# Fitting a minibinder around a loop tryptophan

A tryptophan sits in one of the target's loops, offering a broad ring to pack against and an NH for hydrogen bonding. It belongs to an NADH:ubiquinone oxidoreductase intermediate-associated protein 30 domain-containing protein from Pseudomonadota.

The target sequence, possibly a single domain: MHYIRQLLWSSCLSLGLIASSMAEESMMIDKFDAQPELRWKYFSDQVMGGVSQGRAEFEAEQGAPVVRLSGQVSTANNGGFIQIRRDIAKGSVDSATGVYLTVRGNGQLYYLHLRTSRSLMPWQYYQASFQTSEQWQTIQLPLSAFERSSSWLSKSPKASSLRNLGIVAFGRDHIADLEIAEIGFY

The starting 69-residue minibinder: QKKKKKKKFDDEDEEYRENQRRIQRQNEKLEKLYMKMMSGDDDDDDDDDDDEILELFQKYMKFYFLYNQ

In silico complex, binder last:
Amino acid sequence: MHYIRQLLWSSCLSLGLIASSMAEESMMIDKFDAQPELRWKYFSDQVMGGVSQGRAEFEAEQGAPVVRLSGQVSTANNGGFIQIRRDIAKGSVDSATGVYLTVRGNGQLYYLHLRTSRSLMPWQYYQASFQTSEQWQTIQLPLSAFERSSSWLSKSPKASSLRNLGIVAFGRDHIADLEIAEIGFY
Amino acid sequence: QKKKKKKKFDDEDEEYRENQRRIQRQNEKLEKLYMKMMSGDDDDDDDDDDDEILELFQKYMKFYFLYNQ
């Protein structure tokens, strides 16, 4: 059985084109290509009675896919967010030490939310903030910079336990407008 | 302009940090209610002690059941 698995890996590599590219990327990268609306879900605080108004638009910028998250965030009615979220496949980021994203925006502060297999309820997440400017920039956020929202969670997120990633305009009244061209783990 | 940008970048000024602390305290209260519910404690004295947190907890539970996947 062990040698049969090794042989299958060799066969994938000999076909080379697609399998070798996929096999070499042990860590998730999302460039918002290949129907990103099927993996990225938009949510606002309206799902819990809030009043924020926003949307996610999957667009092309000079021929390259991007996502734009925009809207008006309001903390009224115990709300205060708009976001997009996607799942992290188990095993896809086990060696990660951080998250990176290529982003531009309107100068506001935004957040990444990470959820793990221990994050059972919506308020149980890790977060790290990032600043935007009108220029595209790549920002790196080490996992150690993420802070837990609840003592239910371990102090820092463990990469092998990651299950969900969110890009969030959060926690205060503001106008959100940001575009993301790529997000991944490193 | 630099002063204004530094204060804006620092949106960690006391008001900003206080908002984050308030959210964290709210999350801790939600966690306590969740732990009570999960332990099977039928009741306690959770009468009027944070009606707003009880309402928020119910909203989160509704959200969880709608988007649990």

Two binder helices meet that tryptophan, W123. Each step changes the incumbent, the best binder so far. All structures and outcomes here are computed, not measured.

## Step 1: I to T at position 23, L to F at 30

In the first helix, I23 rests against target F170 and G171, and L30 against W123. What happens to predicted affinity?

Result: It falls. No reliable pose emerges; threonine may supply too little nonpolar surface, or phenylalanine too much bulk.

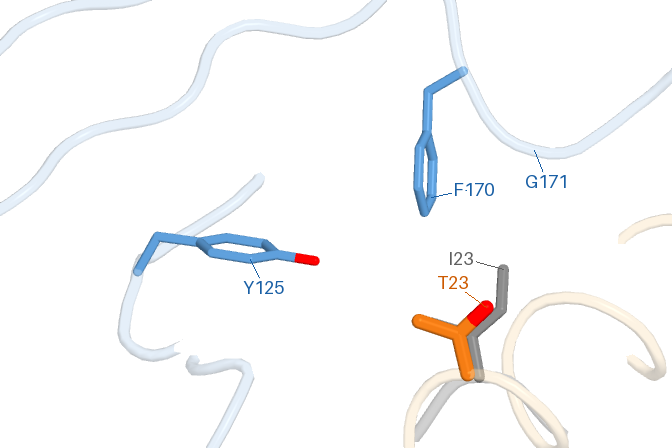
I to T at position 23 near target F170 and G171, with the old side chain gray, the new orange and the target blue. In every panel, a dashed line is a polar contact in that particular model; the description keeps to bonds found in a majority of the models.

## Step 2: Q to E at position 20, N to G at 27

Q20 hydrogen-bonds to target Y111 and Q127, while N27 grazes W123, Y125 and S149. Does the modelled binder become less sticky?

Result: Yes, less sticky. Its placement is uncertain. Glutamate lacks glutamine's hydrogen-bond donor, and glycine may loosen the helix.

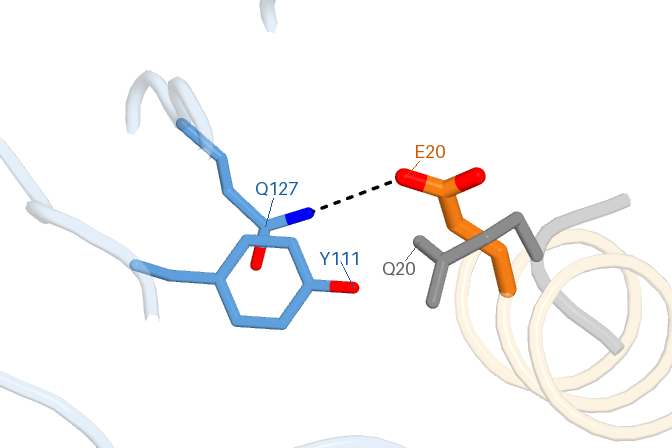
Q to E at position 20 beside target Y111 and Q127.

## Step 3: F to V at position 9, L to Q at 30, M to W at 61

The original residues touch target Q131, W123 and M121, respectively. Should we expect binding to change?

Result: Yes, for the worse, with no dependable pose predicted. Lost nonpolar packing or crowding by tryptophan could be responsible.

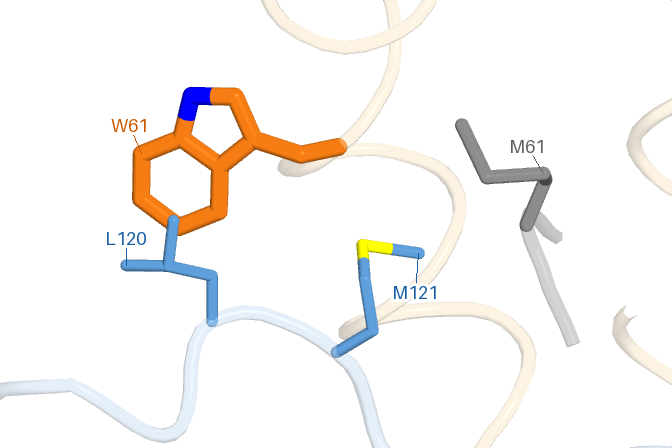
M to W at position 61, overlaid on the earlier pose near target L120 and M121.

## Step 4: L to I at position 30, E to D at 31, Y to R at 60

L30 touches target W123. E31 hydrogen-bonds to target W123, Q124 and S150 and leans on W152. Y60, in the second helix, meets target M48, P122 and W123. Where does predicted affinity go?

Result: Down. The complex is poorly defined, perhaps because arginine puts charge among nonpolar groups.

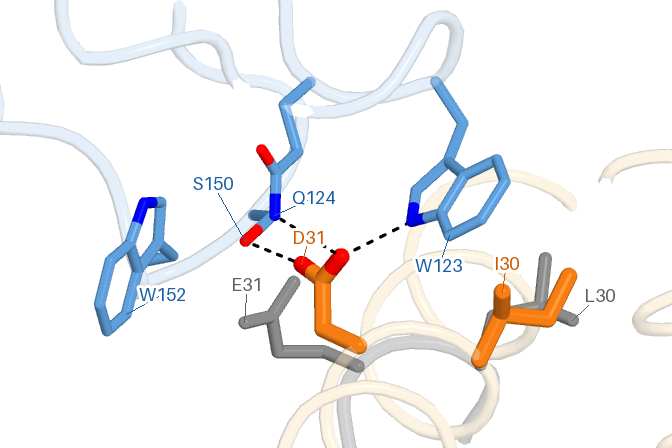
E to D at position 31 and L to I at 30, near target W123 and W152.

## Step 5: K to R at position 59, Q to Y at 69

K59 lies against target M48, while the binder's terminal Q69 has no lasting contact. Is the binder predicted to lose stickiness?

Result: No, it is about equally sticky, so the incumbent stays. R59 keeps the packing and hydrogen-bonds to the target backbone at M48 and N77, without evident benefit. Y69 finds no steady partner.

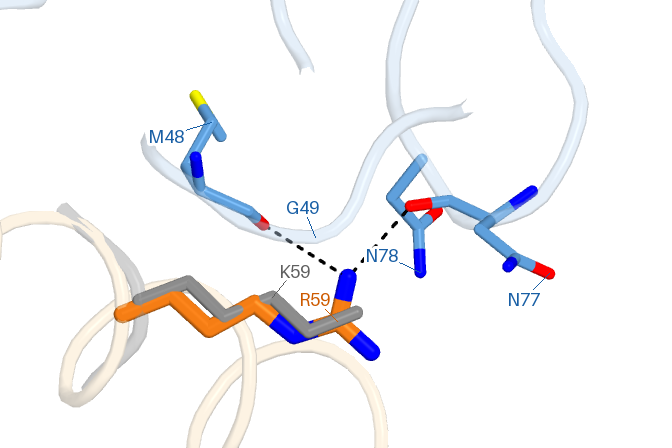
K to R at position 59 beside target M48 and N77.

## Step 6: N to Q at position 19, K to E at 59

N19 brushes target G171, and K59 contacts target M48. Should predicted binding stay intact?

Result: No, it worsens. Reversing the charge at 59 may matter, but there is no trustworthy pose to check.

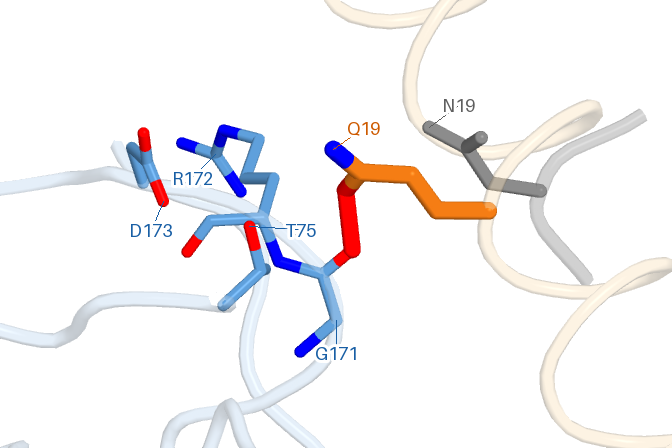
N to Q at position 19 near target G171 and R172.

## Step 7: K to L at position 59, Y to R at 64

K59 meets target M48, while Y64 covers target M121 and P122. How does computed affinity respond?

Result: It falls, and the binder's position is unclear. Arginine may cover that nonpolar pair poorly, or position 59 may prefer a positive charge.

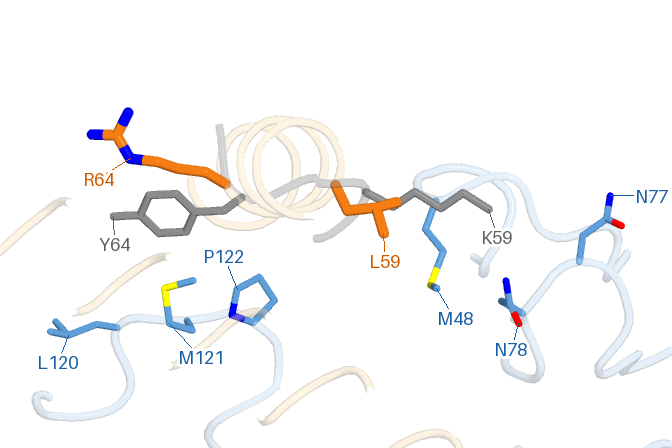
K to L at position 59 and Y to R at 64, near target M48, M121 and P122.

## Step 8: L to H at position 56, Y to F at 60

L56 touches target N78, and Y60 sits against target M48, P122 and W123. Does the modelled grip loosen?

Result: Yes, it loosens. No convincing pose appears, and the contacts don't explain which change hurts.

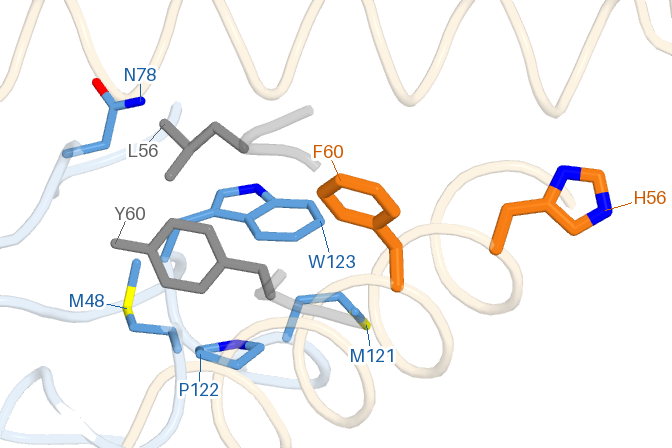
Y to F at position 60 and L to H at 56, overlaid on the earlier pose near target N78 and W123.

## Step 9: L to R at position 30, E to H at 31

Both original residues contact target W123, and E31 also reaches Q124, S150 and W152. Should we expect a difference in binding?

Result: Yes, predicted binding worsens, with no settled pose. The changes plausibly disrupt packing and hydrogen bonding around W123.

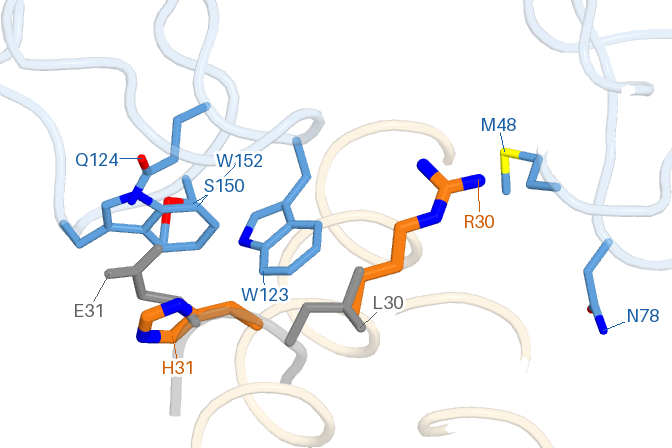
E to H at position 31 and L to R at 30, near target W123 and Q124.

## Step 10: L to V at position 30, Y to V at 60

L30 and Y60 share target W123, with Y60 also touching target M48 and P122. What becomes of predicted affinity?

Result: It drops. The binder docks unreliably, possibly because valines are short and less suited to helices.

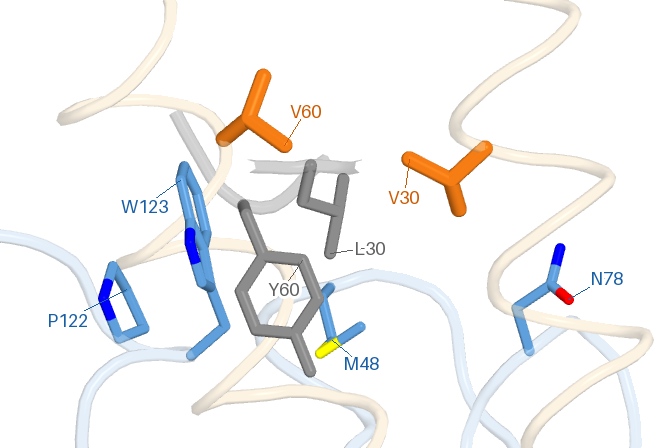
Y to V at position 60 and L to V at 30, overlaid on the earlier pose near target M48 and W123.

## Step 11: E to D at position 31, Y to M at 60

E31 links target W123, Q124, S150 and W152, while Y60 spans target M48, P122 and W123. Is the modelled binder less sticky?

Result: No, it is far stickier and becomes the incumbent, carrying both changes forward. D31 retains glutamate's hydrogen bonds and packing, and M60 keeps target M48 and W123. Binder N27 now packs against target W123 and bonds to the S149 backbone, while binder E28 meets target S150.

A shorter acid and a flexible methionine may let the helices settle closer, though neither change is isolated. D31 also appears in step 4, suggesting that its companions matter.

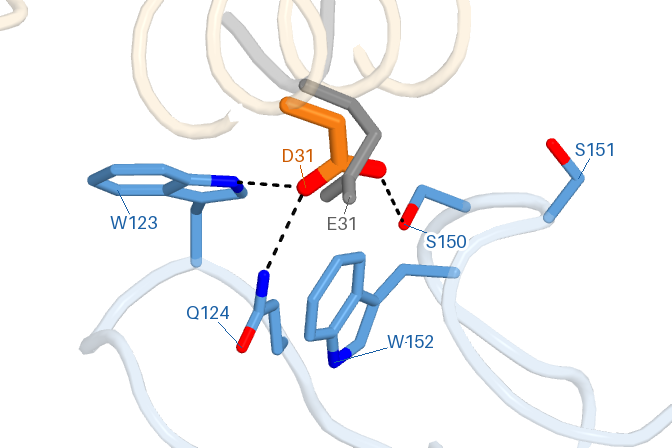
E to D at position 31 among target W123, Q124, S150 and W152.

## Step 12: Q to A at position 24, D to F at 31, M to F at 61

Q24 skims target R148 through S150, D31 bonds to target W123, Q124 and S150, and M61 touches target M121. Should predicted binding hold?

Result: No, it gets far worse, without a credible pose. One likely cause is that phenylalanine cannot make aspartate's hydrogen bonds.

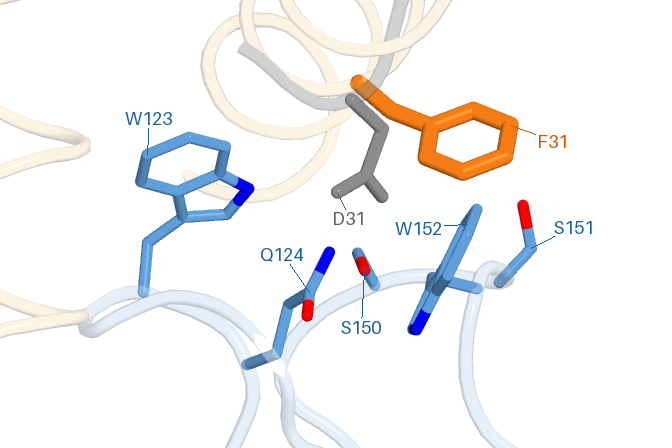
D to F at position 31, overlaid on the earlier pose near target W123 and S150.

## Step 13: D to Q at position 13, F to W at 63, Y to Q at 64

D13 has no steady partner. F63 nestles against target F43, V47 and P122, and Y64 against target M121 and P122. What happens to computed affinity?

Result: It rises, and all three changes enter the incumbent. W63 adds target M48 and F81 to the old contacts. Q64 keeps its packing and hydrogen-bonds to the target's L120 backbone, while Q13 only grazes L109 and Q131. Binder K59 gains bonds to target N78 and the N77 backbone, though binder Y34 and Y67 lose target L120 and F43, respectively.

The larger ring probably fills the hydrophobic patch better, but the new hydrogen bonds could contribute too.

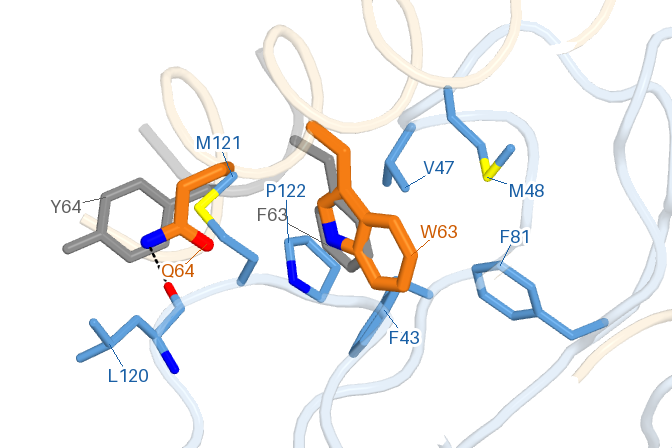
F to W at position 63 and Y to Q at 64, near target F43, F81 and L120.

## Step 14: Y to N at position 16, D to Y at 31, F to V at 57

Y16 lies against target L109 and R172. D31 bonds to target W123, Q124 and S150, and F57 touches W123. Does predicted stickiness decline?

Result: Yes, sharply, and no clear pose remains. Tyrosine may crowd aspartate's niche, while the smaller residues may surrender packing.

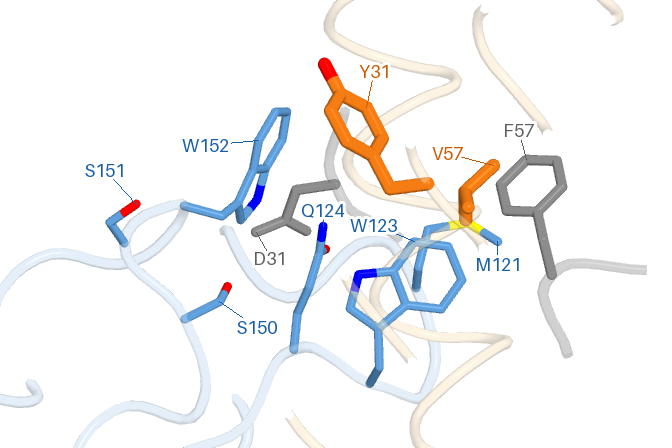
D to Y at position 31 and F to V at 57, overlaid on the earlier pose near target W123.

## Step 15: Q to Y at position 20, Q to M at 24, F to L at 57

Q20 bonds to target Y111 and Q127, Q24 brushes target R148 through S150, and F57 meets target W123. Should we expect binding to shift?

Result: Yes, the prediction worsens. Y20 contacts target Q127 and E147 and bonds to the R148 backbone, M24 meets S149, and L57 retains W123. Binder N27 gains a bond to the W123 backbone. Losing the hydrogen bonds of binder Q20 and K59, plus E28's packing against target S150, may outweigh these gains.

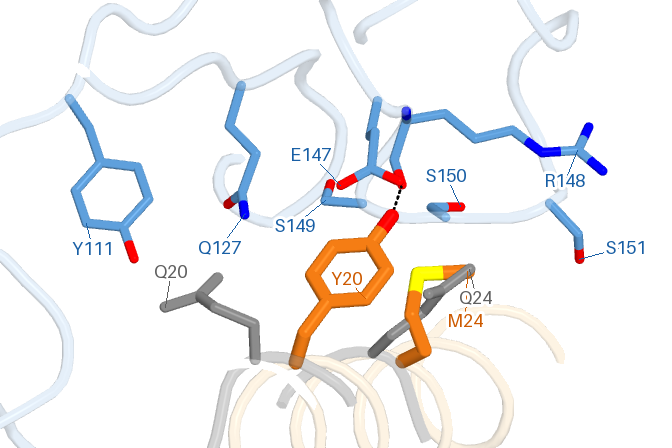
Q to Y at position 20 and Q to M at 24, near target Y111, Q127 and S149.

## Step 16: R to F at position 22, E to V at 28, L to I at 30

R22 grazes target G171. E28 touches target S150 and hydrogen-bonds to S151, and L30 rests on target W123. Which way does predicted affinity move?

Result: It falls steeply. F22 and V28 make no lasting contact, while I30 still meets W123. Binder N27 loses its W123 packing, and D31 trades its bond to target Q124 for the S151 backbone. Removing E28's hydrogen bonds is a plausible, unisolated cause.

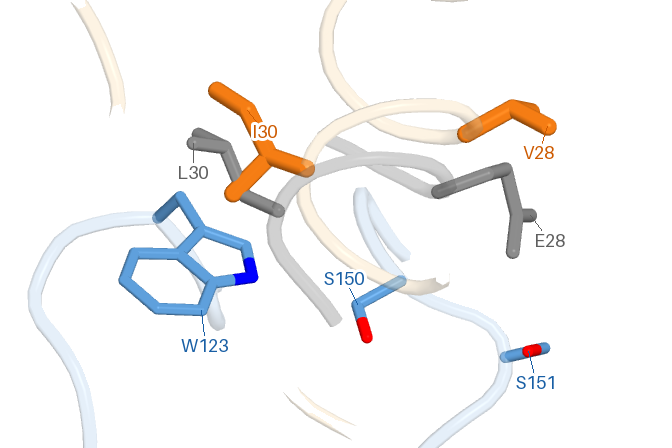
E to V at position 28 and L to I at 30, near target W123, S150 and S151.

## What this target wants

The best design combines steps 11 and 13: QKKKKKKKFDDEQEEYRENQRRIQRQNEKLDKLYMKMMSGDDDDDDDDDDDEILELFQKMMKWQFLYNQ

It is predicted to bind far better than the start, with moderate confidence in its interface.

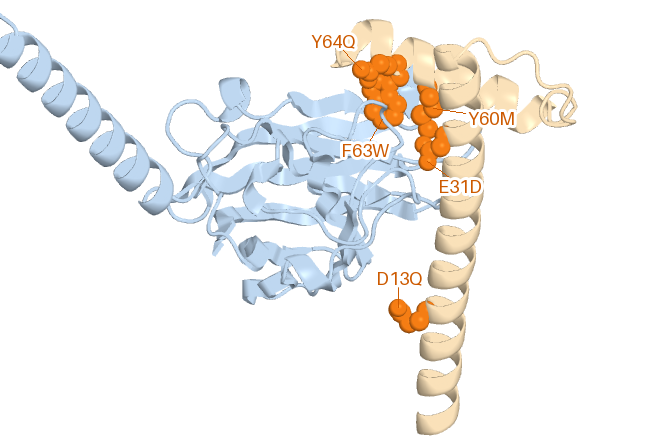
The final complex, with the target pale blue, the binder pale orange and the changed side chains as orange spheres.

The predictions favor surrounding target W123 with nonpolar or aromatic side chains, here binder L30, Y34, F57 and M60. Beside them, a short acid at 31 bonds to target W123, Q124 and S150, while polar N27 and E28 engage the target's S149 to S151 loop. Farther along, binder Q20 bonds to target Y111 and Q127.

On the second helix, they favor a large aromatic at 63 for the patch around target F43 and F81, flanked by hydrogen-bonding K59 and Q64.

They disfavor rings at 31, replacing L30, removing the positive charge at 59, and giving up Q20 or E28. Each warning rests on combined changes, so the blame for any single position remains an inference.